Q: What are the target and the starting binder?

A: The target is a DUF2529 domain-containing protein from Fictibacillus, possibly just one domain of it: MLKIFSTQLAGIFQNIEKSSEEAVEDAARLLAQSLVSDGTVYFHGTDEMMAVAYEGVTGPNAIPSSHFYDEKTALTAMDTVIVSARFAACEKSAAIAGAAREAGTRTIFIGAAEKGTDLDSLPYDVVLDTKAVRGLIPQDDGTRTALPSAICGLYVYQALHITVSEYLEEI

The binder is a nanobody: DVQLVESGGGLVQPGGSLRLSCAASESIVKKHAMAWYRQGPGEQRELVAVISRKGDPLYADSVKGRFTISRDNAKNMVYLLMSNLRPEDTAVYYCNRYRRGPWGQGTQVTVSS

Predicted starting complex, target first:
């Protein structure tokens, strides 16, 4: 079972690597602009995707001067909000990003875009797709387990952090 | 040791333009994120603009739309084209790799009627 999980997960990582270069560079440019402008980067994560927010704010590869988002946060046009959720259709993430966009704040989403999701209708300047749309391990009852949303979210976050660091050398 | 020499400063009227130049002693401009900083009288040095390692320009909010950073990798040069200058742009301007020292003498820009 662990070998199957590891093989499937590696396949998702390869898919992200092959398909996300442009989106990661776009997100990195938005983030770099906030850093140069002395803007603040705010992180929010829904449920297990809060792991991405913790990595971004308090992890060993955190974004400098970043903070957790809360409802009392006063956003500006110099800021960036990075919201993460299991799926792009998440209403809470969209509400946060929608409010951010009204303030002129840059918005980045980290999470999976399920088939049929109309990304153009969502309030994100950049979507970083985790590709984690279903559990990796089939079960006897026909369901699936081991949905790797947080693992893939952290992979995407590291890709973003690496790319910003390549842009600015030191952040 | 890398040497960075700033030039092109001067006295200019409000609304005027200047082009600053930064000559590096080594072939480093292509390899690094390069930046312009400025320090006004009695103020801390502040970041003005960055050109990323991939050549994308980034600007402090106070100069966005008025200043243009660029580079010439073949000549190992970094430039700052300043347009629509204001009295608050008066400062000594420094060039360096992003978030790196030490600092040179800089070039004085004075915006005054």

Numbering is sequential along each chain, rather than by an antibody scheme. Every structure and outcome here is a prediction, and nothing is measured.

Q: Where does the nanobody sit?

A: Its CDR2 lies against a helical surface that includes target E25, R29, A32, Q33, V36, Y167 and L168. CDR1 and CDR3 reach the target's C-terminal end, around L168 to I171. Each mutant is compared with the working design, initially this starting sequence.

Q: How would D56I+L58I change the interaction with the target?

A: It would weaken it greatly, and the predictions give no reliable pose. In CDR2, D56 forms a salt bridge with target R29, while L58 rests against A32, Q33 and V36. Isoleucine cannot supply that charge, and its branching near the backbone may fit poorly at 58.

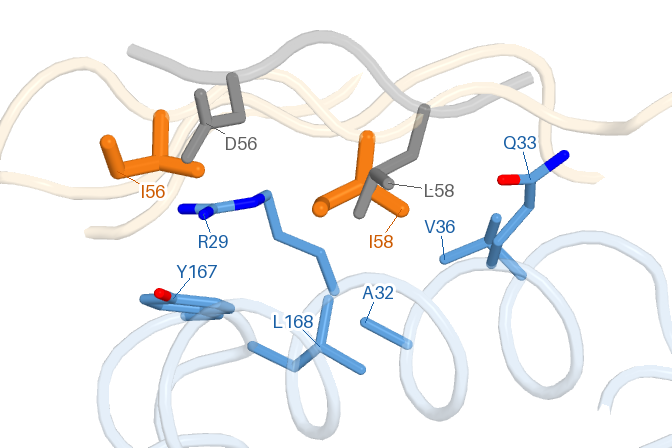
Binder L58I and D56I near target R29, Q33 and V36, with old side chains gray, new ones orange and target residues blue. In every panel, a dashed line is a polar contact in that particular model; a bond that most other predictions lack is treated as absent in the text.

Q: Does P57G+L58F+R100G weaken or strengthen the association?

A: It is predicted to strengthen it, and becomes the working design. F58 keeps leucine's contacts and also reaches target R29, Y167 and L168, suggesting that a broad ring fills this largely nonpolar patch better. G57 grazes target Q33, and G100 in CDR3 gives up arginine's faint contact with E169 and E170. Elsewhere, binder A33 gains contact with target E169, while backbone hydrogen bonds to Y167 and S37 disappear. No single mutation can take the credit.

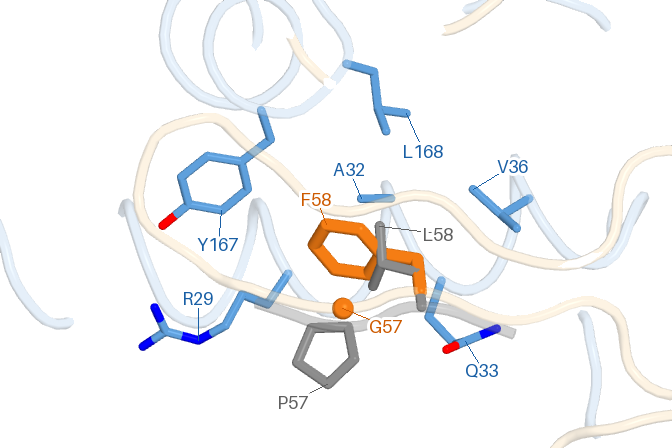
Binder L58F and P57G beside target A32, V36, Y167 and L168.

Q: Is A33R+G57H a gain-of-affinity change?

A: No, predicted affinity falls sharply, with no dependable pose. Binder A33 in CDR1 lies against target E169 and makes a backbone hydrogen bond with it. Arginine complements glutamate in charge but may be too long here, and histidine adds bulk near target Q33.

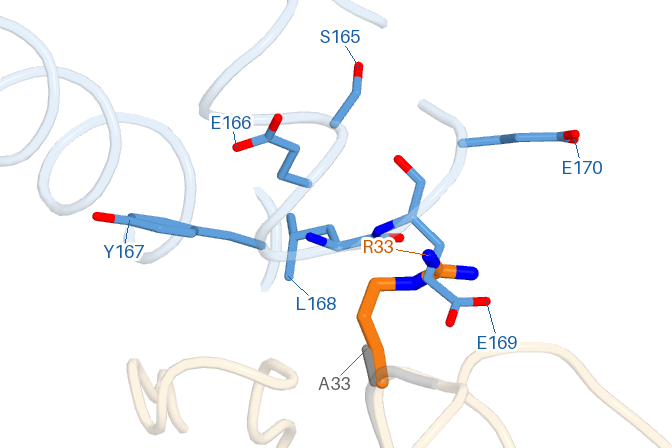
Binder A33R laid onto the working design's pose, near target L168 and E169.

Q: True or false: S52W+Y59S changes binding very little.

A: False; predicted binding deteriorates badly and the pose is uncertain. The small S52 in CDR2 sits against target Y167, where tryptophan may not fit. Y59 hydrogen-bonds to target Q33 through backbone, so the contacts don't show what losing its ring costs.

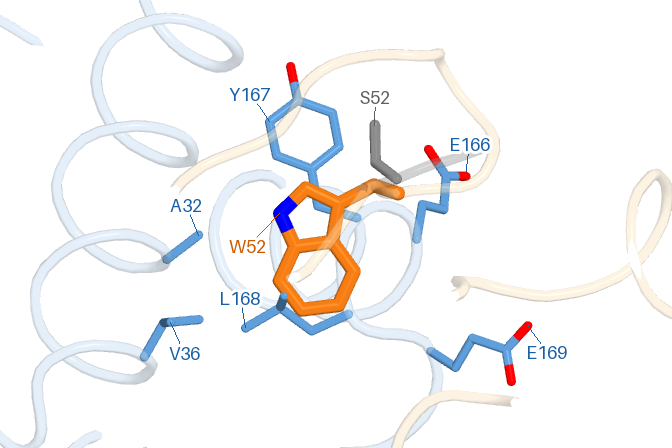
Binder S52W laid onto the working design's pose, near target Y167 and L168.

Q: Is F58Y favourable or unfavourable for binding?

A: Unfavourable, in the predictions. Tyrosine still touches target R29, A32, Q33 and V36 but loses Y167 and L168, and binder A33 loses its hold on target E169. Binder K54 gains contact with Y167. The added hydroxyl probably suits the nonpolar patch poorly and shifts the ring.

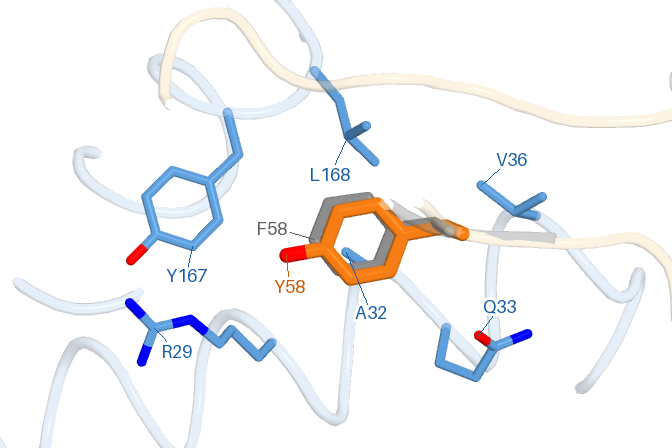
Binder F58Y among target A32, V36, Y167 and L168.

Q: How would S52T+F58G affect the interaction?

A: It is expected to weaken it severely, leaving no convincing pose. Glycine removes the ring that spans the target from R29 to L168, probably leaving a gap. Threonine adds a methyl group beside target Y167, an effect that can't be judged separately.

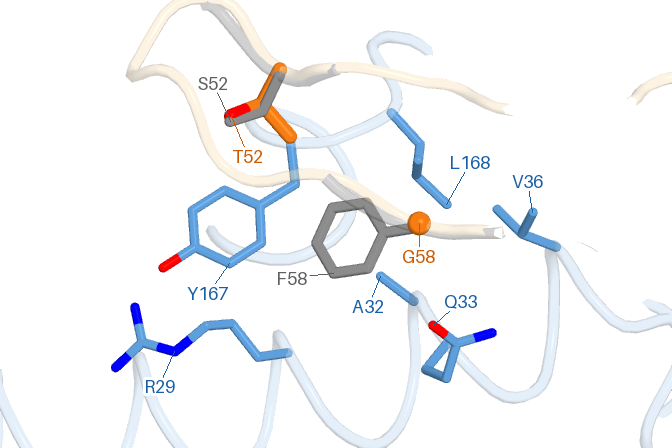
Binder F58G and S52T laid onto the working design's pose, near target V36 and Y167.

Q: Does D56P+F58P+Y59R strengthen or weaken the association?

A: It weakens the predicted association greatly, and no clear pose emerges. Both the charge facing target R29 and the ring at 58 are gone. Two prolines may also distort the CDR2 backbone that bonds to target Q33 at position 59.

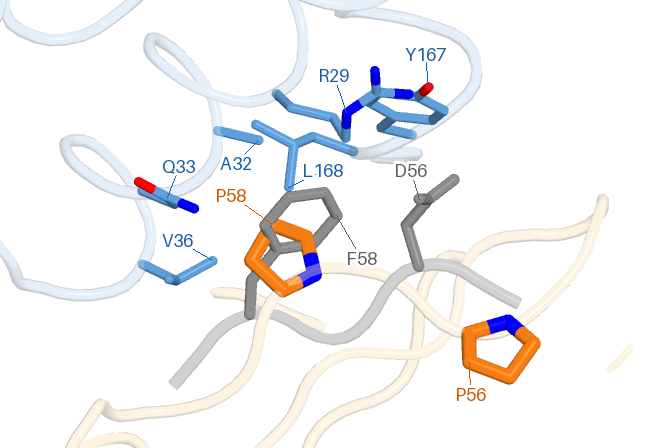
Binder F58P and D56P near target R29, Q33 and V36.

Q: Does D56E bring a gain in affinity?

A: No, it reduces predicted affinity. Glutamate keeps the packing and salt bridge with target R29, and binder Y59 even regains a backbone hydrogen bond to S37. The contacts don't explain the loss, though a longer, more flexible side chain may cost more to hold in place.

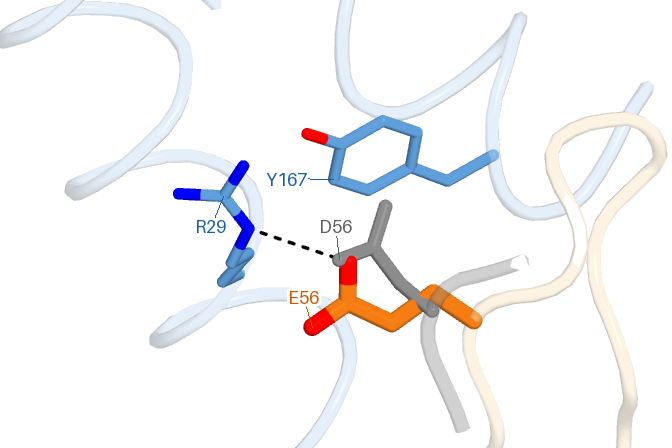
Binder D56E beside target R29 and Y167.

Q: True or false: S52Y+D56S+Y98H leaves binding much the same.

A: False; modelled binding is far poorer, without a trustworthy pose. Tyrosine at 52 may crowd target Y167, and serine at 56 cannot form the R29 salt bridge. Histidine replaces the CDR3 ring resting on target L168, but its own effect is hidden by the other mutations.

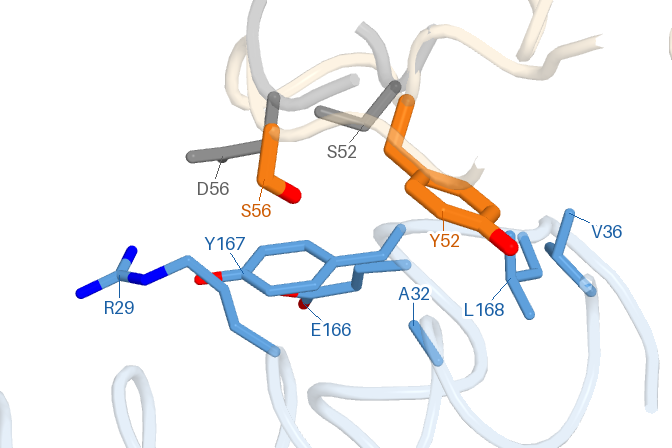
Binder S52Y and D56S laid onto the working design's pose, near target R29 and Y167.

Q: Is F58Y+R99F favourable or unfavourable?

A: Strongly unfavourable by prediction, with the pose unresolved. F58Y alone does less harm, so R99F appears to add to the damage. R99 in CDR3 hydrogen-bonds to the backbone of target E170, which a phenylalanine side chain cannot do.

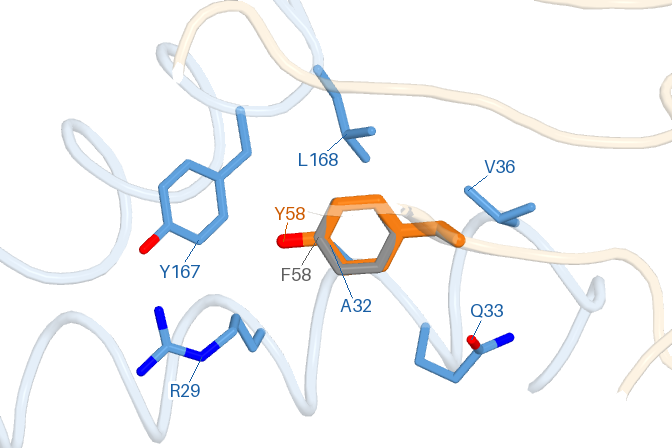
Binder F58Y laid onto the working design's pose, near target V36, Y167 and L168.

Q: What would A33H do to the interaction?

A: It would weaken it markedly in the predictions, which settle on no pose. This time binder position 33 changes alone. Together with the arginine mutant, it suggests that there is little room beside target E169, and that bulk disrupts the close approach alanine allows.

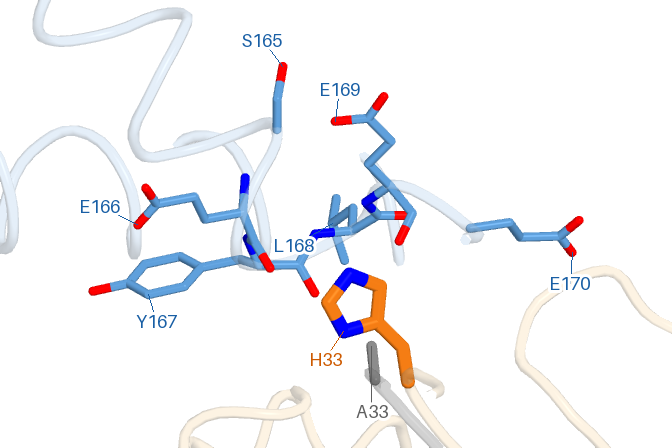
Binder A33H near target L168, E169 and E170.

Q: Does D56E+Y98F weaken or strengthen binding?

A: It weakens predicted binding. E56 still pairs with target R29, and F98 rests on L168 as tyrosine does. D56E is unfavourable alone, so all this shows is that removing the hydroxyl at 98 doesn't rescue it.

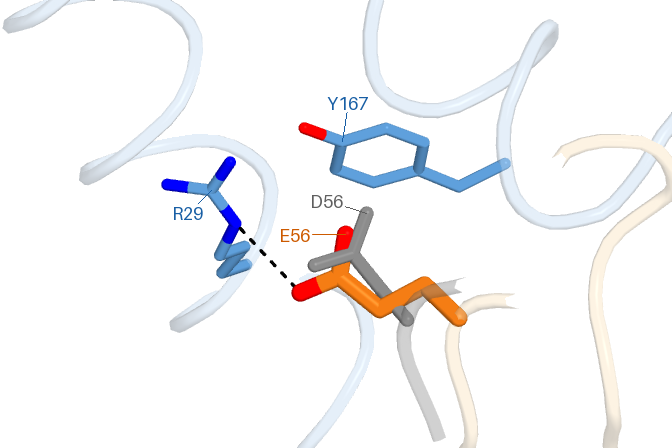
Binder D56E next to target R29 and Y167.

Q: Does V50F+F58V+Y59G raise affinity?

A: No, computed affinity drops steeply and the pose becomes unreliable. V50 in CDR2 touches target V36 and L168, as F58 does. Swapping their side chains keeps the pair hydrophobic but probably puts the bulk in the wrong place. Glycine may also loosen the backbone facing target Q33.

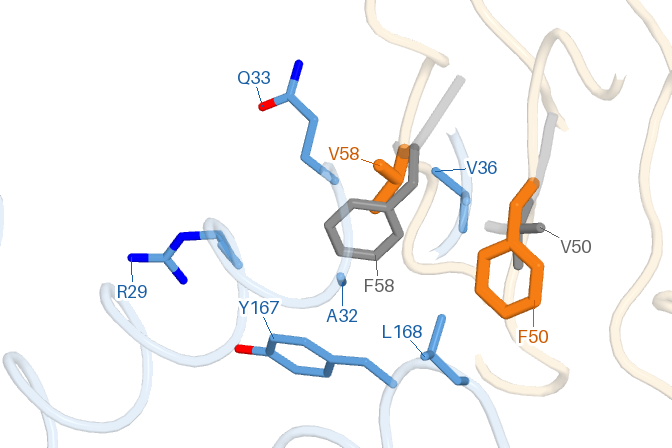
Binder F58V and V50F near target V36, Y167 and L168.

Q: True or false: Y98W+R99A makes little difference to binding.

A: False; binding is predicted to be much weaker, with no firm pose. Tryptophan puts a larger ring against target L168, while alanine removes the side chain that bonds to the E170 backbone. Either could be responsible.

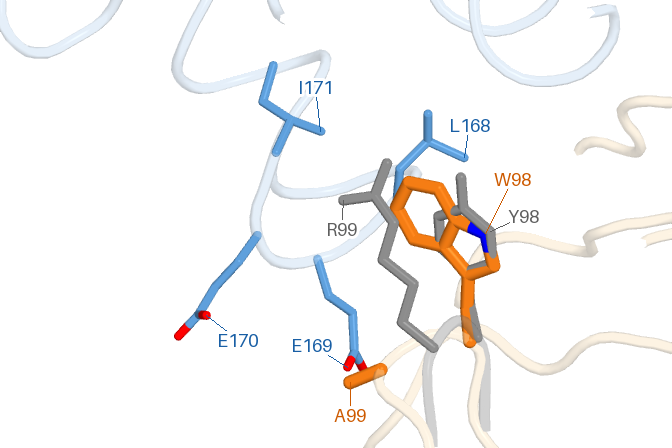
Binder Y98W and R99A laid onto the working design's pose, near target L168 and E170.

Q: Is Y98H alone favourable or unfavourable?

A: Favourable in the predictions, so it joins the working design. Histidine keeps the packing on target L168 and adds a hydrogen bond to its backbone, while binder R99 now lies against E170. A smaller side chain may let CDR3 settle closer. The setback with S52Y+D56S+Y98H therefore probably comes from the other two mutations.

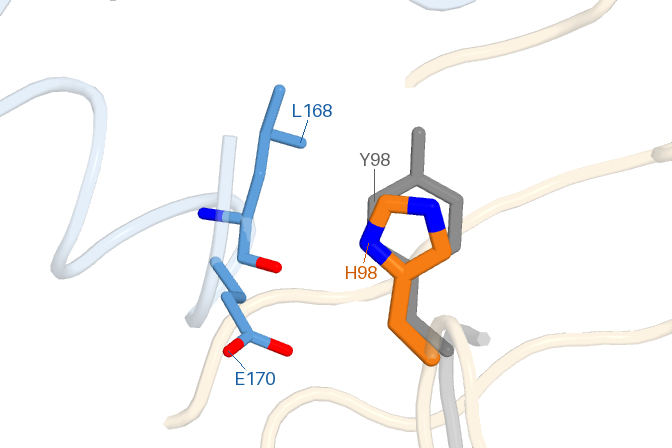
Binder Y98H beside target L168 and E170.

Q: How would K54R+D56R alter the interaction?

A: It is predicted to weaken it greatly, and no pose is well supported. K54 in CDR2 forms a salt bridge with target E25, which arginine could in principle preserve. D56R, however, puts a positive charge opposite target R29, making repulsion the likelier cause.

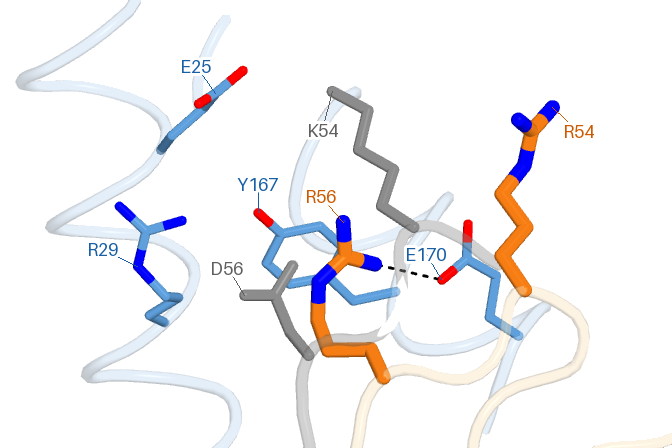
Binder D56R and K54R near target E25 and R29.

Q: Does K30S+H98L weaken or strengthen the association?

A: It strengthens it in the predictions, and both mutations are kept. Position 30 in CDR1 makes no steady contact before or after. Leucine packs on target L168 without histidine's hydrogen bond, and binder R99 now bonds to that backbone instead. Binder H32 loses its contacts with E169, and V50 its contact with L168. Compact packing at 98 may matter more than which residue supplies the bond, but K30S could also contribute.

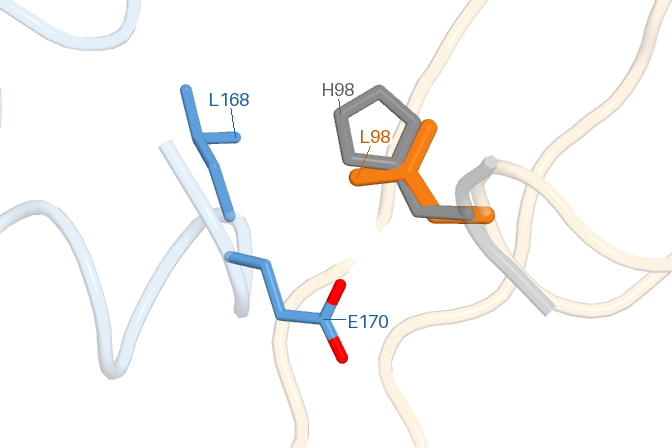
Binder H98L beside target L168 and E170.

Q: Which design comes out best overall?

A: The one carrying K30S+P57G+L58F+Y98L+R100G relative to the start: DVQLVESGGGLVQPGGSLRLSCAASESIVSKHAMAWYRQGPGEQRELVAVISRKGDGFYADSVKGRFTISRDNAKNMVYLLMSNLRPEDTAVYYCNRLRGGPWGQGTQVTVSS

Its predicted binding is far better than the starting design's, though the modelled interface is only moderately certain.

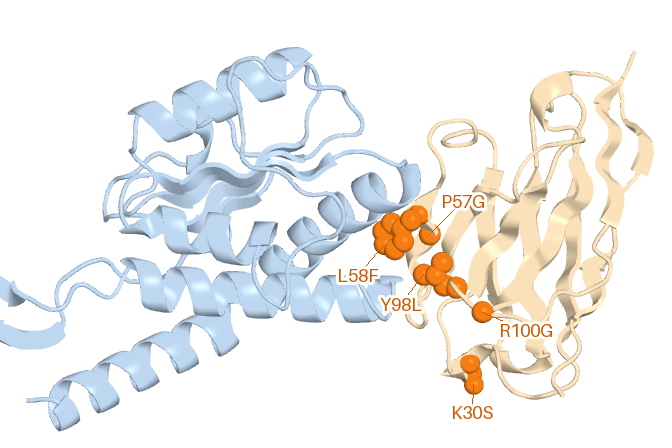
The final complex, with the target pale blue, the binder pale orange and side chains that differ from the start as orange spheres.

Q: What does this target want from a binder?

A: The predictions favour phenylalanine at binder position 58, covering the patch around target A32, V36, Y167 and L168, with V50 alongside. At the edge, they favour aspartate at 56 facing target R29, and retain lysine at 54 facing E25. Binder positions 33 and 52 appear to need small side chains, against target E169 and Y167 respectively. In CDR3, the preference is for leucine or histidine at 98 on target L168, with R99 bonding to the nearby target backbone.

They argue against extra bulk at 33 or 52, a hydroxyl on the ring at 58, and lengthening D56. Removing the ring at 58, the negative charge at 56 or the arginine at 99 also looks costly, though those changes appear only in combination with others.